Student: What is the starting design, and how does it sit on its target?

Tutor: It is a nanobody modelled against the bacterial HTH-type transcriptional regulator SinR. All structures here are computed, and every verdict on binding is a prediction from a modelled interface, not a measurement.

Student: These are the sequences, numbered sequentially along each chain, with no antibody scheme.

Target: MSNNFYTLLGKKIFCLRKSQKLSREKFAEIAGINDYYLGEIERGEKKASIDILLKISKTLNIKIHELLNLE

Starting nanobody: QVQLQESGGGLVQAGGSLRLSCAASGTISSDDILGWYRQAPGKEREFVAAIIGGRIKIYADSVKGRFTISRDNAKNTVYLQMNSLKPEDTAVYYCAVIVFYSGYDDVRYYWGQGTQVTVSS

Here is the predicted structure of the unmutated complex.
């Protein structure tokens, strides 16, 4: 598979954030995570820890297993 | 460069259905986000739906359960099936390709020209 799990996850996070009409800066503020790190995650450049993914899923108002389901 | 052409818009009564098509020309990566946005008069362009990697589908809350995005691999075409249409869905609908460039500086949007959807009550 040429696609990387973190690449697809990052793009999913980007789209979910956009669907909630939140800028990266505002989303990061609400989630309590670093704005630059969120940018790296959305671009697939970092493997977010489970702790960070829990913060992202709570801010998106979805379960973490829904966030991580890339099927 | 990517060029996009929407079709399938029109006038429909509330409760009706429409299917929008977006034909893409040029190179589109399997990783690219293909999506639909809409803009009602006097409002900002807003996200409607996206398909990522040909399989991951994301919807705005306002359309969830009513709209379905899909992609035809053979035709390089993305579709938006719109069911149970409401007057609030009236807008110009834009197809988009969203590209994350290797320079990591930018997210780049490629837009179609738009197709009008009008839902009468």
């Amino acid at each position: 598979m040429s696609n990387n799990f973190y690449t697809l996850l990052g793009k999913k996070i980007f789209c979910l954030r956009k669907s909630q009409k939140l800028s990266r800066e505002k989303f990061a503020e609400i989630a309590g995570i670093n704005d630059y790190y969120l940018g790296e995650i959305e671009r697939g450049e970092k493997k977010a820890s489970i702790d960070i993914l829990l913060k992202i899923s709570k801010t998106l108002n979805i379960k973490i297993h829904e966030l991580l389901n890339l099927e | 460069q990517v060029q996009l052409q929407e079709s399938g818009g029109g006038l429909v009564q509330a409760g009706g259905s429409l299917r929008l098509s977006c034909a893409a020309s040029g190179t589109i990566s399997s990783d690219d986000i293909l999506g639909w946005y809409r803009q009602a008069p006097g409002k900002e362009r807003e996200f409607v739906a996206a398909i990522i990697g040909g399989r991951i589908k994301i919807y705005a809350d306002s359309v969830k359960g009513r709209f379905t995005i899909s992609r035809d691999n053979a035709k390089n075409t993305v579709y938006l099936q719109m069911n149970s249409l409401k007057p609030e869905d009236t807008a110009v609908y834009y197809c988009a390709v969203i590209v994350f460039y290797s320079g990591y500086d930018d997210v780049r949007y490629y837009w179609g020209q738009g197709t009008q959807v009008t839902v009468s009550s």

Tutor: The binder's I33 in CDR1 and I52, I56 and I58 in CDR2 cover a helical face bearing the target's L8, K11, K12, F14, C15 and L16. CDR3 gathers around target F14, while framework E46 forms a salt bridge with target K21. This design is our first reference, the running best against which each trial is compared.

Student: Trial 1 combines D31→W, I58→Y and F100→L. D31 has a backbone hydrogen bond to target K11, I58 rests on target K12, C15 and L16, and F100 on target K11, F14, E42 and R43. What happens?

Tutor: It scores far below the reference and has no reliable pose. Added bulk or the loss of F100's ring could be responsible, but the mutations can't be separated.

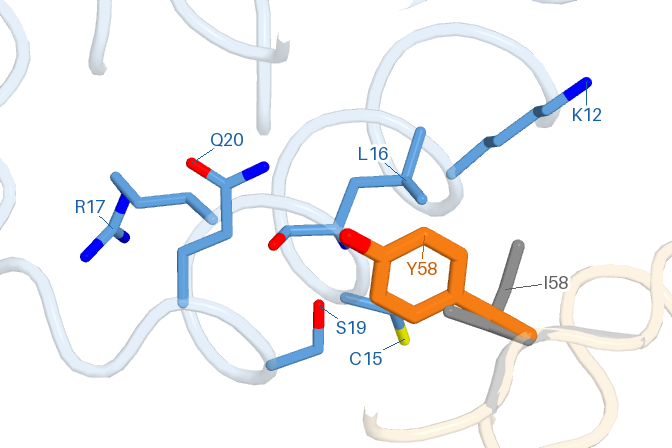
I58→Y, laid onto the earlier design's pose near target K12, C15 and L16, with the old side chain gray, the new one orange and target residues blue. Each close-up shows one of several predicted models, with close polar atoms joined by dashes; the text counts only contacts that most of the models share.

Student: Trial 2 makes I52→L, F100→R and Y104→L. I52 lies against target K11, K12 and C15, and Y104 only grazes target R43.

Tutor: The variant ranks far worse, and its placement is uncertain. Arginine may sit poorly between the target's positive K11 and R43, though either leucine could also contribute.

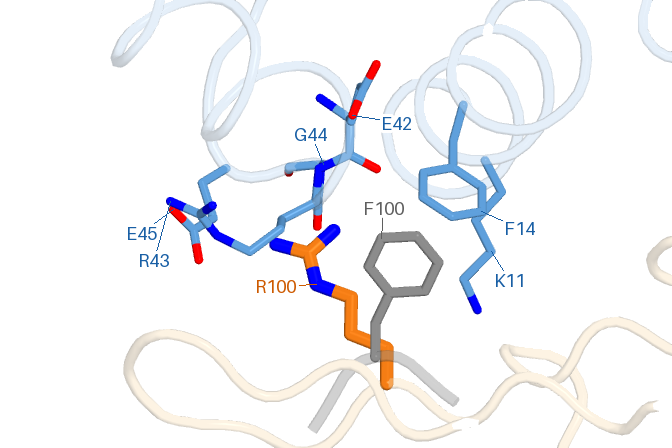
F100→R, laid onto the earlier design's pose among target K11, F14, E42 and R43.

Student: Trial 3 is I56→F alone, where the isoleucine touches target L8, K12 and L70.

Tutor: This is predicted to diminish binding sharply. No dependable pose emerges, so I can only infer that a rigid ring fits poorly in the space isoleucine fills.

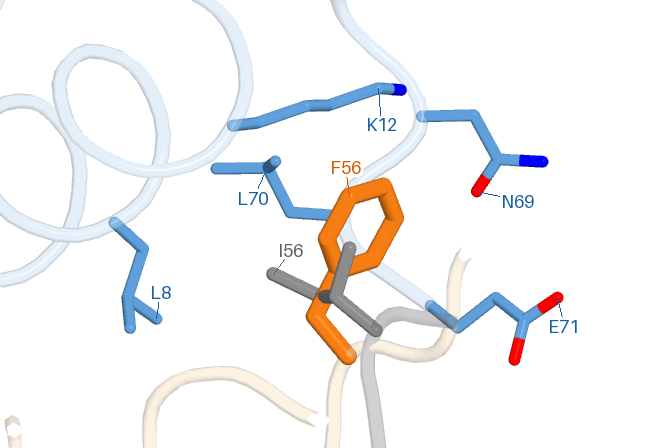
I56→F beside target L8, K12 and L70.

Student: Trial 4, F100→Y, adds a hydroxyl to the ring lying on target K11, F14, E42 and R43. Is it tolerated?

Tutor: It underperforms badly in silico, with no settled pose. The hydroxyl perhaps lacks room or a hydrogen-bonding partner.

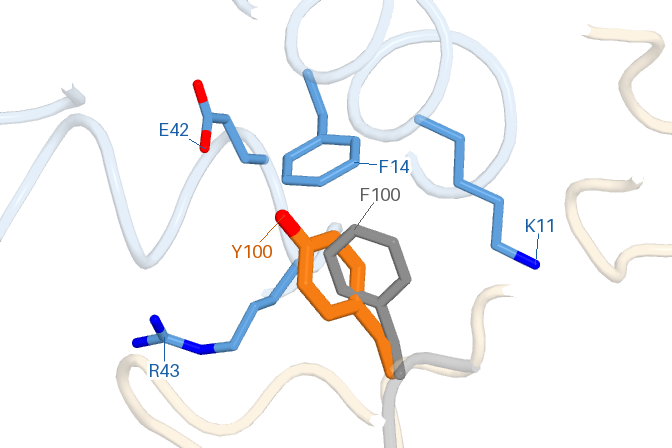
F100→Y near target K11, F14, E42 and R43.

Student: What about trial 5, I52→W, at the contact with target K11, K12 and C15?

Tutor: The modelled interaction gets much weaker, and the binder can't be placed with confidence. Tryptophan is probably too large to lie so close to the helix.

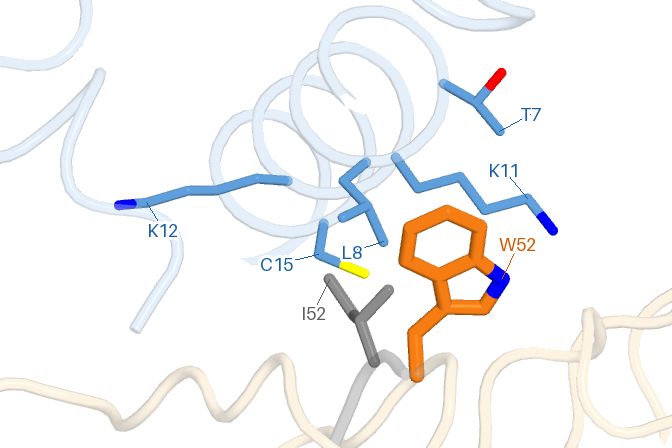
I52→W facing target K11, K12 and C15.

Student: Trial 6 joins S30→D, I58→H and F100→W. S30 has no steady contact, while the others hold the patches around target C15 and F14.

Tutor: It ranks far worse, again without a trustworthy pose. A polar ring at 58 or a larger one at 100 might disrupt packing, but neither is tested alone.

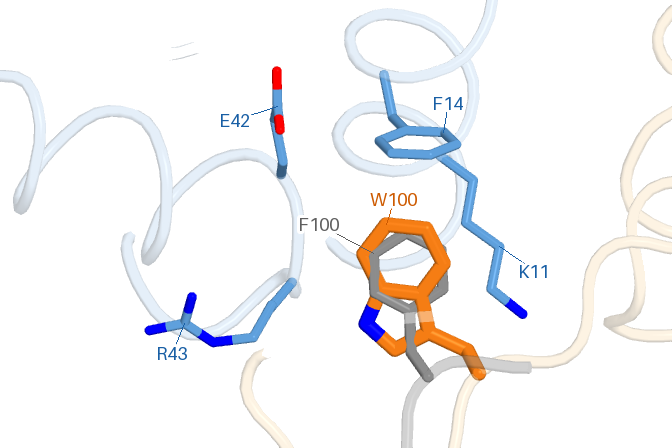
F100→W among target K11, F14, E42 and R43.

Student: Trial 7 pairs I52→L, against target K11, K12 and C15, with Y104→N, at the fringe of target R43.

Tutor: The pair scores well below the reference, and its pose is unresolved. Leucine branches farther from the backbone than isoleucine, which may matter here, but both trials with L52 also change Y104.

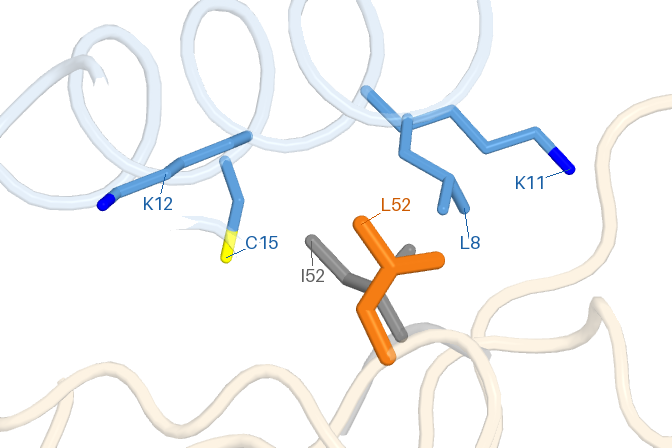
I52→L next to target L8, K11, K12 and C15.

Student: Trial 8 has I33→L and F100→G. Both original residues touch target K11 and F14, and I33 also reaches C15.

Tutor: Predicted binding drops steeply, with no convincing pose. Glycine removes the ring and loosens the loop, a plausible cause, though leucine may share the blame.

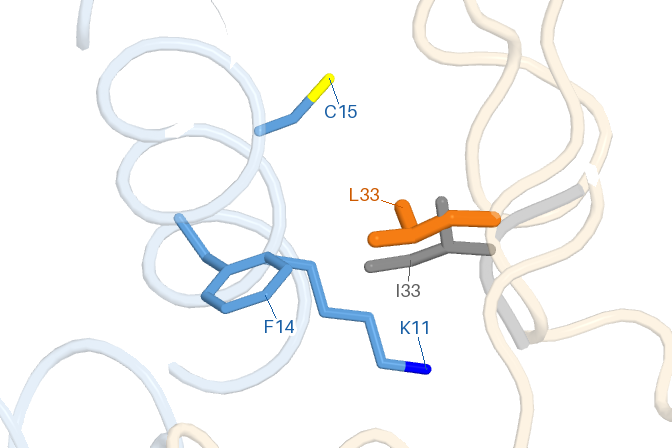
I33→L near target K11, F14 and C15.

Student: Trial 9 is I58→V, trimming one carbon from the residue on target K12, C15 and L16.

Tutor: It scores far above the starting design and becomes the reference. V58 keeps target C15 and L16 but leaves K12, and the binder's F47 gains contact with C15. The shorter side chain probably lets the neighbouring framework settle against the helix.

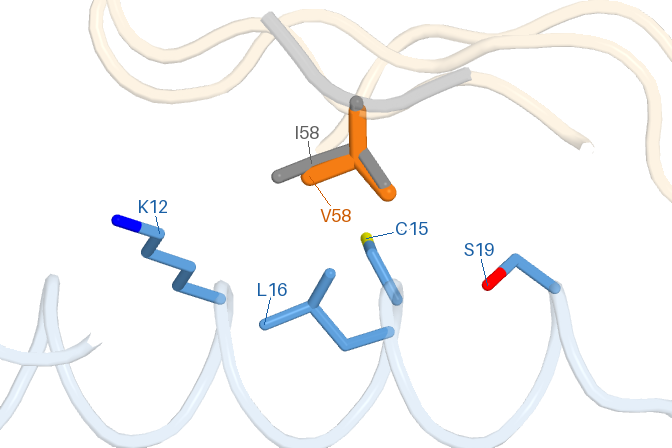
I58→V beside target K12, C15 and L16.

Student: Trial 10 adds I33→V and I98→T. I33 touches target K11, F14 and C15, and I98 touches F14.

Tutor: The pair outperforms the reference in silico, so both are carried forward. V33 holds only target K11, while T98 stays on F14. Smaller side chains with the same branching may ease crowding, although neither earns the credit alone.

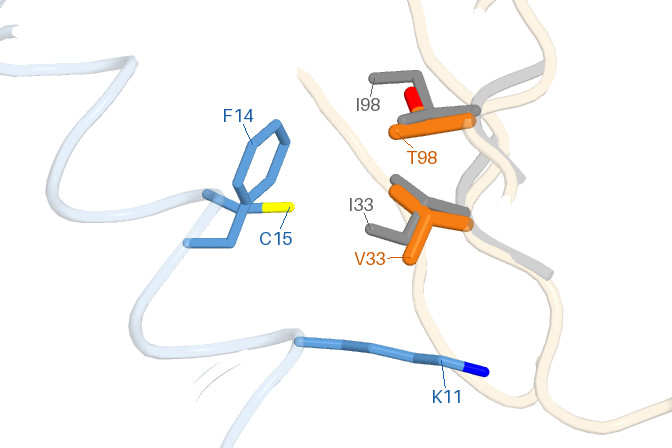
I33→V and I98→T around target K11, F14 and C15.

Student: Trial 11 brings S30→D, D106→R and V107→P. S30 and D106 have no lasting contacts, and V107 rests on target F14.

Tutor: Together they are predicted to boost binding, and this becomes the reference. R106 forms a salt bridge with target E25 and lies against R24 despite their like charges. P107 keeps F14, and D30 remains uninvolved. The binder's D105 gains target Y36 and a backbone hydrogen bond to R43, V33 regains C15, and F100 loses E42. The new charge pair and a stiffer loop could both help.

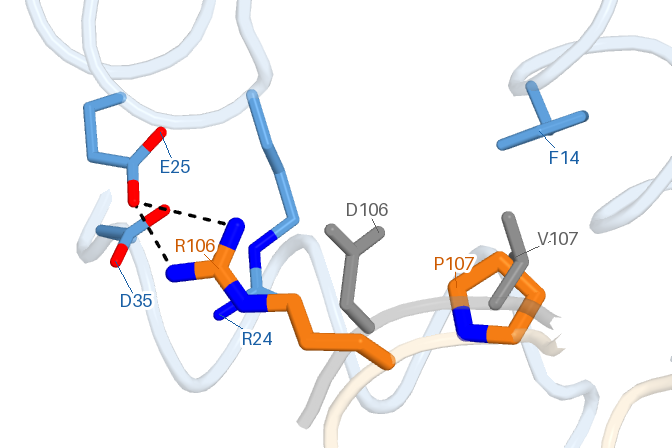
D106→R and V107→P near target F14, R24 and E25.

Student: Trial 12 tries D31→S, V33→L and G53→Y. D31 now touches target T7 and has both a salt bridge and a backbone hydrogen bond with K11. V33 contacts target K11 and C15, and G53 just brushes L8.

Tutor: It ranks far worse. L33 adds target F14 and Y53 presses on L8, but S31 hardly reaches K11, and the binder's A50 loses C15. The lost bonds to K11, or bulk displacing the binder, may outweigh the added packing.

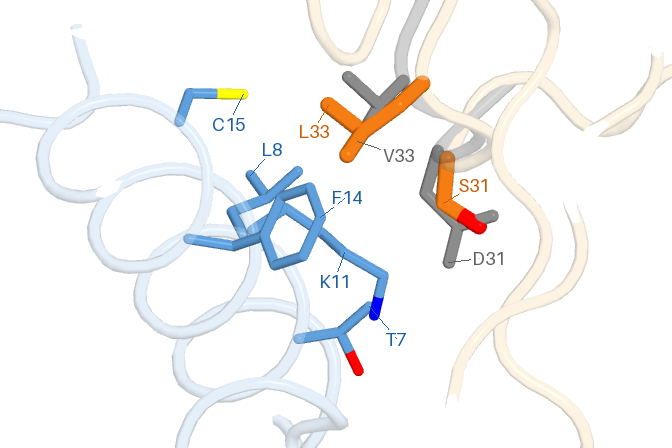
V33→L and D31→S near target T7, K11, F14 and C15.

Student: Trial 13 combines D32→T and G53→Y, whose original residues only skim target K11 and L8, respectively.

Tutor: The modelled interaction gets far weaker, with no reliable pose. Both variants with Y53 fare badly, suggesting little room there, but it never appears alone.

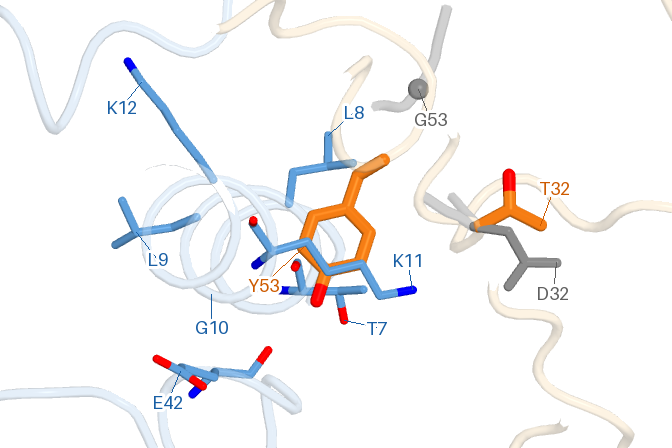
G53→Y and D32→T, laid onto the earlier design's pose near target L8 and K11.

Student: Trial 14 is Y109→D, replacing a tyrosine that hydrogen-bonds to target K18.

Tutor: It scores about level with the reference, which stays. D109 makes no stable contact despite its opposite charge to the lysine, so the hydrogen bond seems dispensable.

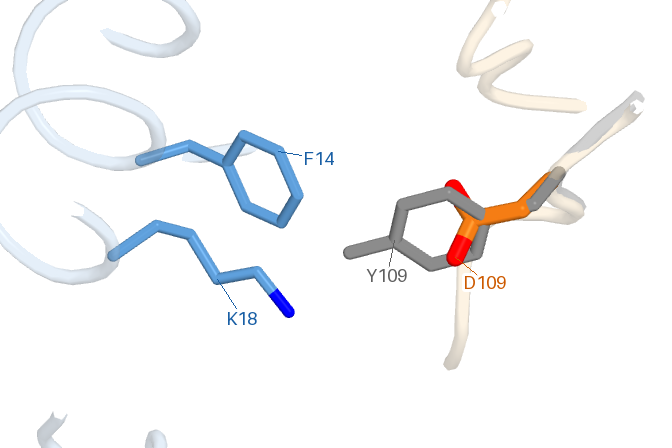
Y109→D near target F14 and K18.

Student: Trial 15 repeats Y109→D with D31→T and G53→S, changing the residues at target K18, at T7 and K11, and beside L8.

Tutor: The ranking is essentially unchanged, and we keep the reference. T31 trades the bonds to target K11 for packing on T7 and L8, S53 still just skims L8, and D109 finds no partner. The binder's F47 loses target C15. So the K11 salt bridge looks replaceable, and its loss alone may not explain trial 12.

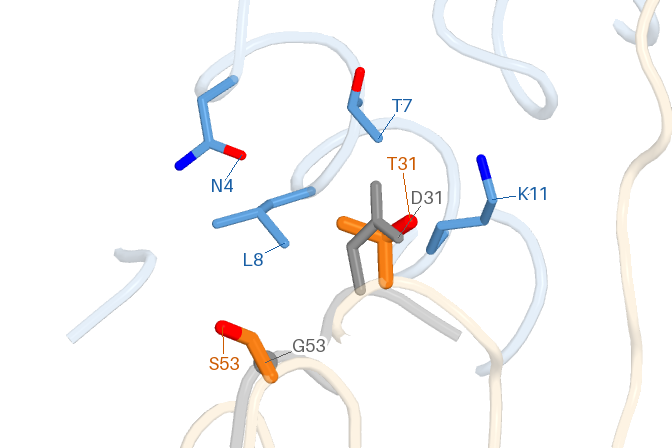
D31→T and G53→S near target T7, L8 and K11.

Student: Trial 16 is F100→R by itself. The ring currently contacts target K11, F14 and R43.

Tutor: It underperforms by a wide margin in silico. R100 keeps target F14 and forms a salt bridge with E42, but loses K11 and sits near the positive R43. The binder's S102 and G103 gain hydrogen bonds to target E45, while D105 loses Y36 and its backbone bond to R24, and A50 loses C15. The new polar contacts apparently cannot repay the repulsion and disturbed packing.

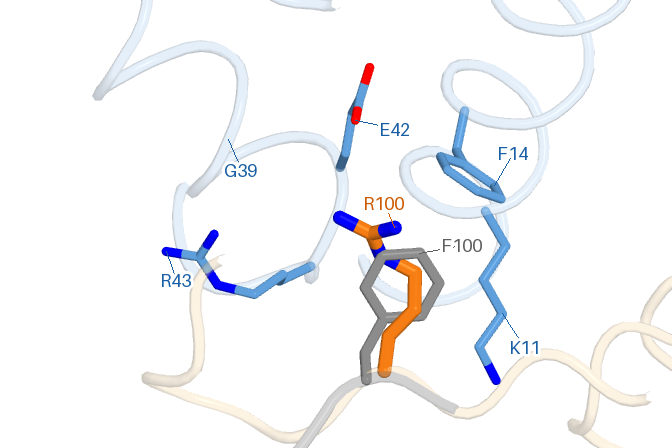
F100→R among target K11, F14, E42 and R43.

Student: Trial 17 makes D31→I, R55→F and V58→F. D31 engages target T7 and K11, R55 hydrogen-bonds to the backbone of target L70, and V58 touches target C15 and L16.

Tutor: It scores far below the reference. I31 meets target L8 and keeps the backbone bond to K11 without the salt bridge, and F55 swaps its hydrogen bond for contact with E71. F58 adds target K12, but the binder's F47 and A50 lose C15, and I52 loses K12. Bulk at 58 may prop the surfaces apart, consistent with trial 9, though the other mutations could contribute.

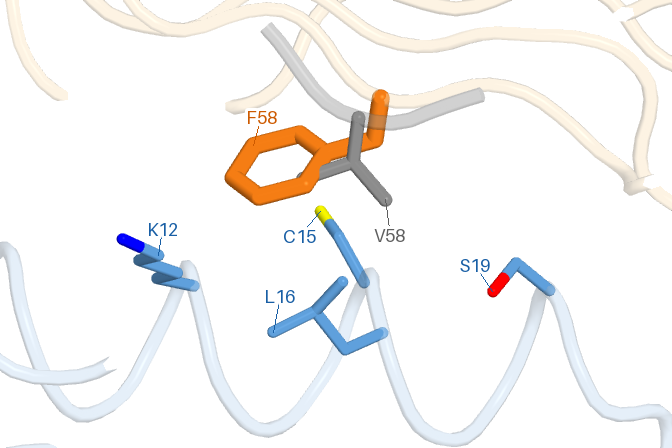
V58→F against target K12, C15 and L16.

Student: Trial 18 revisits F100→Y on the current reference, with the ring starting on target K11, F14 and R43.

Tutor: It ranks worse, though less severely than in trial 4. Y100 keeps only target R43, while the binder's Y109 picks up F14. The hydroxyl probably shifts the ring out of its nonpolar seat.

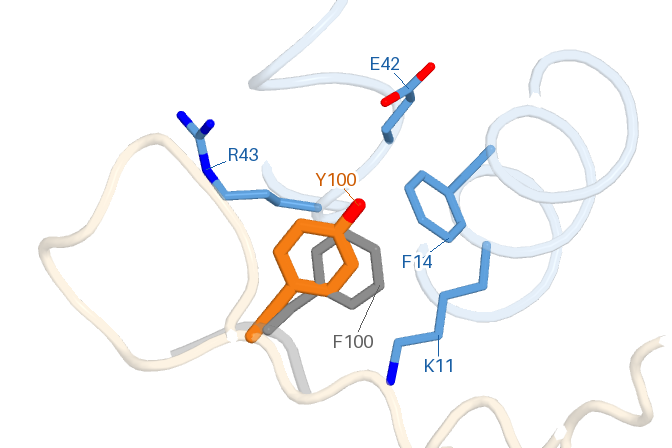
F100→Y beside target K11, F14, E42 and R43.

Student: Which design is best overall?

Tutor: The one from trial 11, carrying S30→D, I33→V, I58→V, I98→T, D106→R and V107→P. It ranks far better than the start, and its predicted interface is confident.

Final nanobody: QVQLQESGGGLVQAGGSLRLSCAASGTISDDDVLGWYRQAPGKEREFVAAIIGGRIKVYADSVKGRFTISRDNAKNTVYLQMNSLKPEDTAVYYCAVTVFYSGYDRPRYYWGQGTQVTVSS

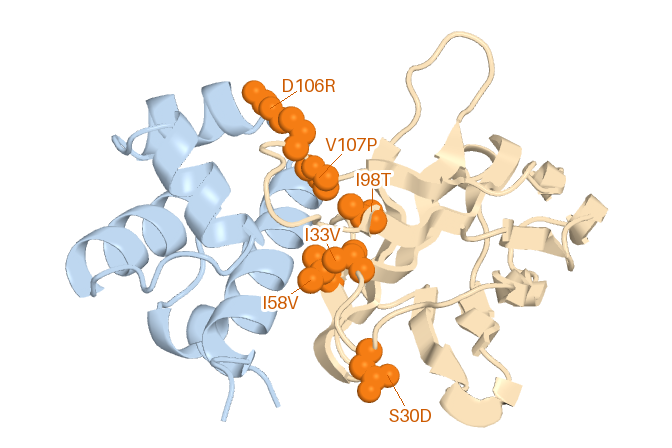
The final complex, with the target pale blue, the binder pale orange and side chains that differ from the start as orange spheres.

Student: So what does this target want from a binder?

Tutor: The predictions favor compact, branched nonpolar side chains along the target's L8 to L16 helix: valine at binder positions 33 and 58 and isoleucine at 52 and 56, with F47 and A50 close to target C15. Around target F14, they favor phenylalanine at 100, accompanied by the small T98 and P107.

At the rim, the favored design pairs binder R106 with target E25, D105 with R24 and R43, and E46 with K21, while R55 bonds to the backbone of L70. Binder positions 31 and 109 look more forgiving. The predictions argue against large rings at 52 and 56, probably also at 53 and 58, and against tyrosine or arginine at 100. An extra contact appears to be worth little if it unseats the packing on target F14 and C15.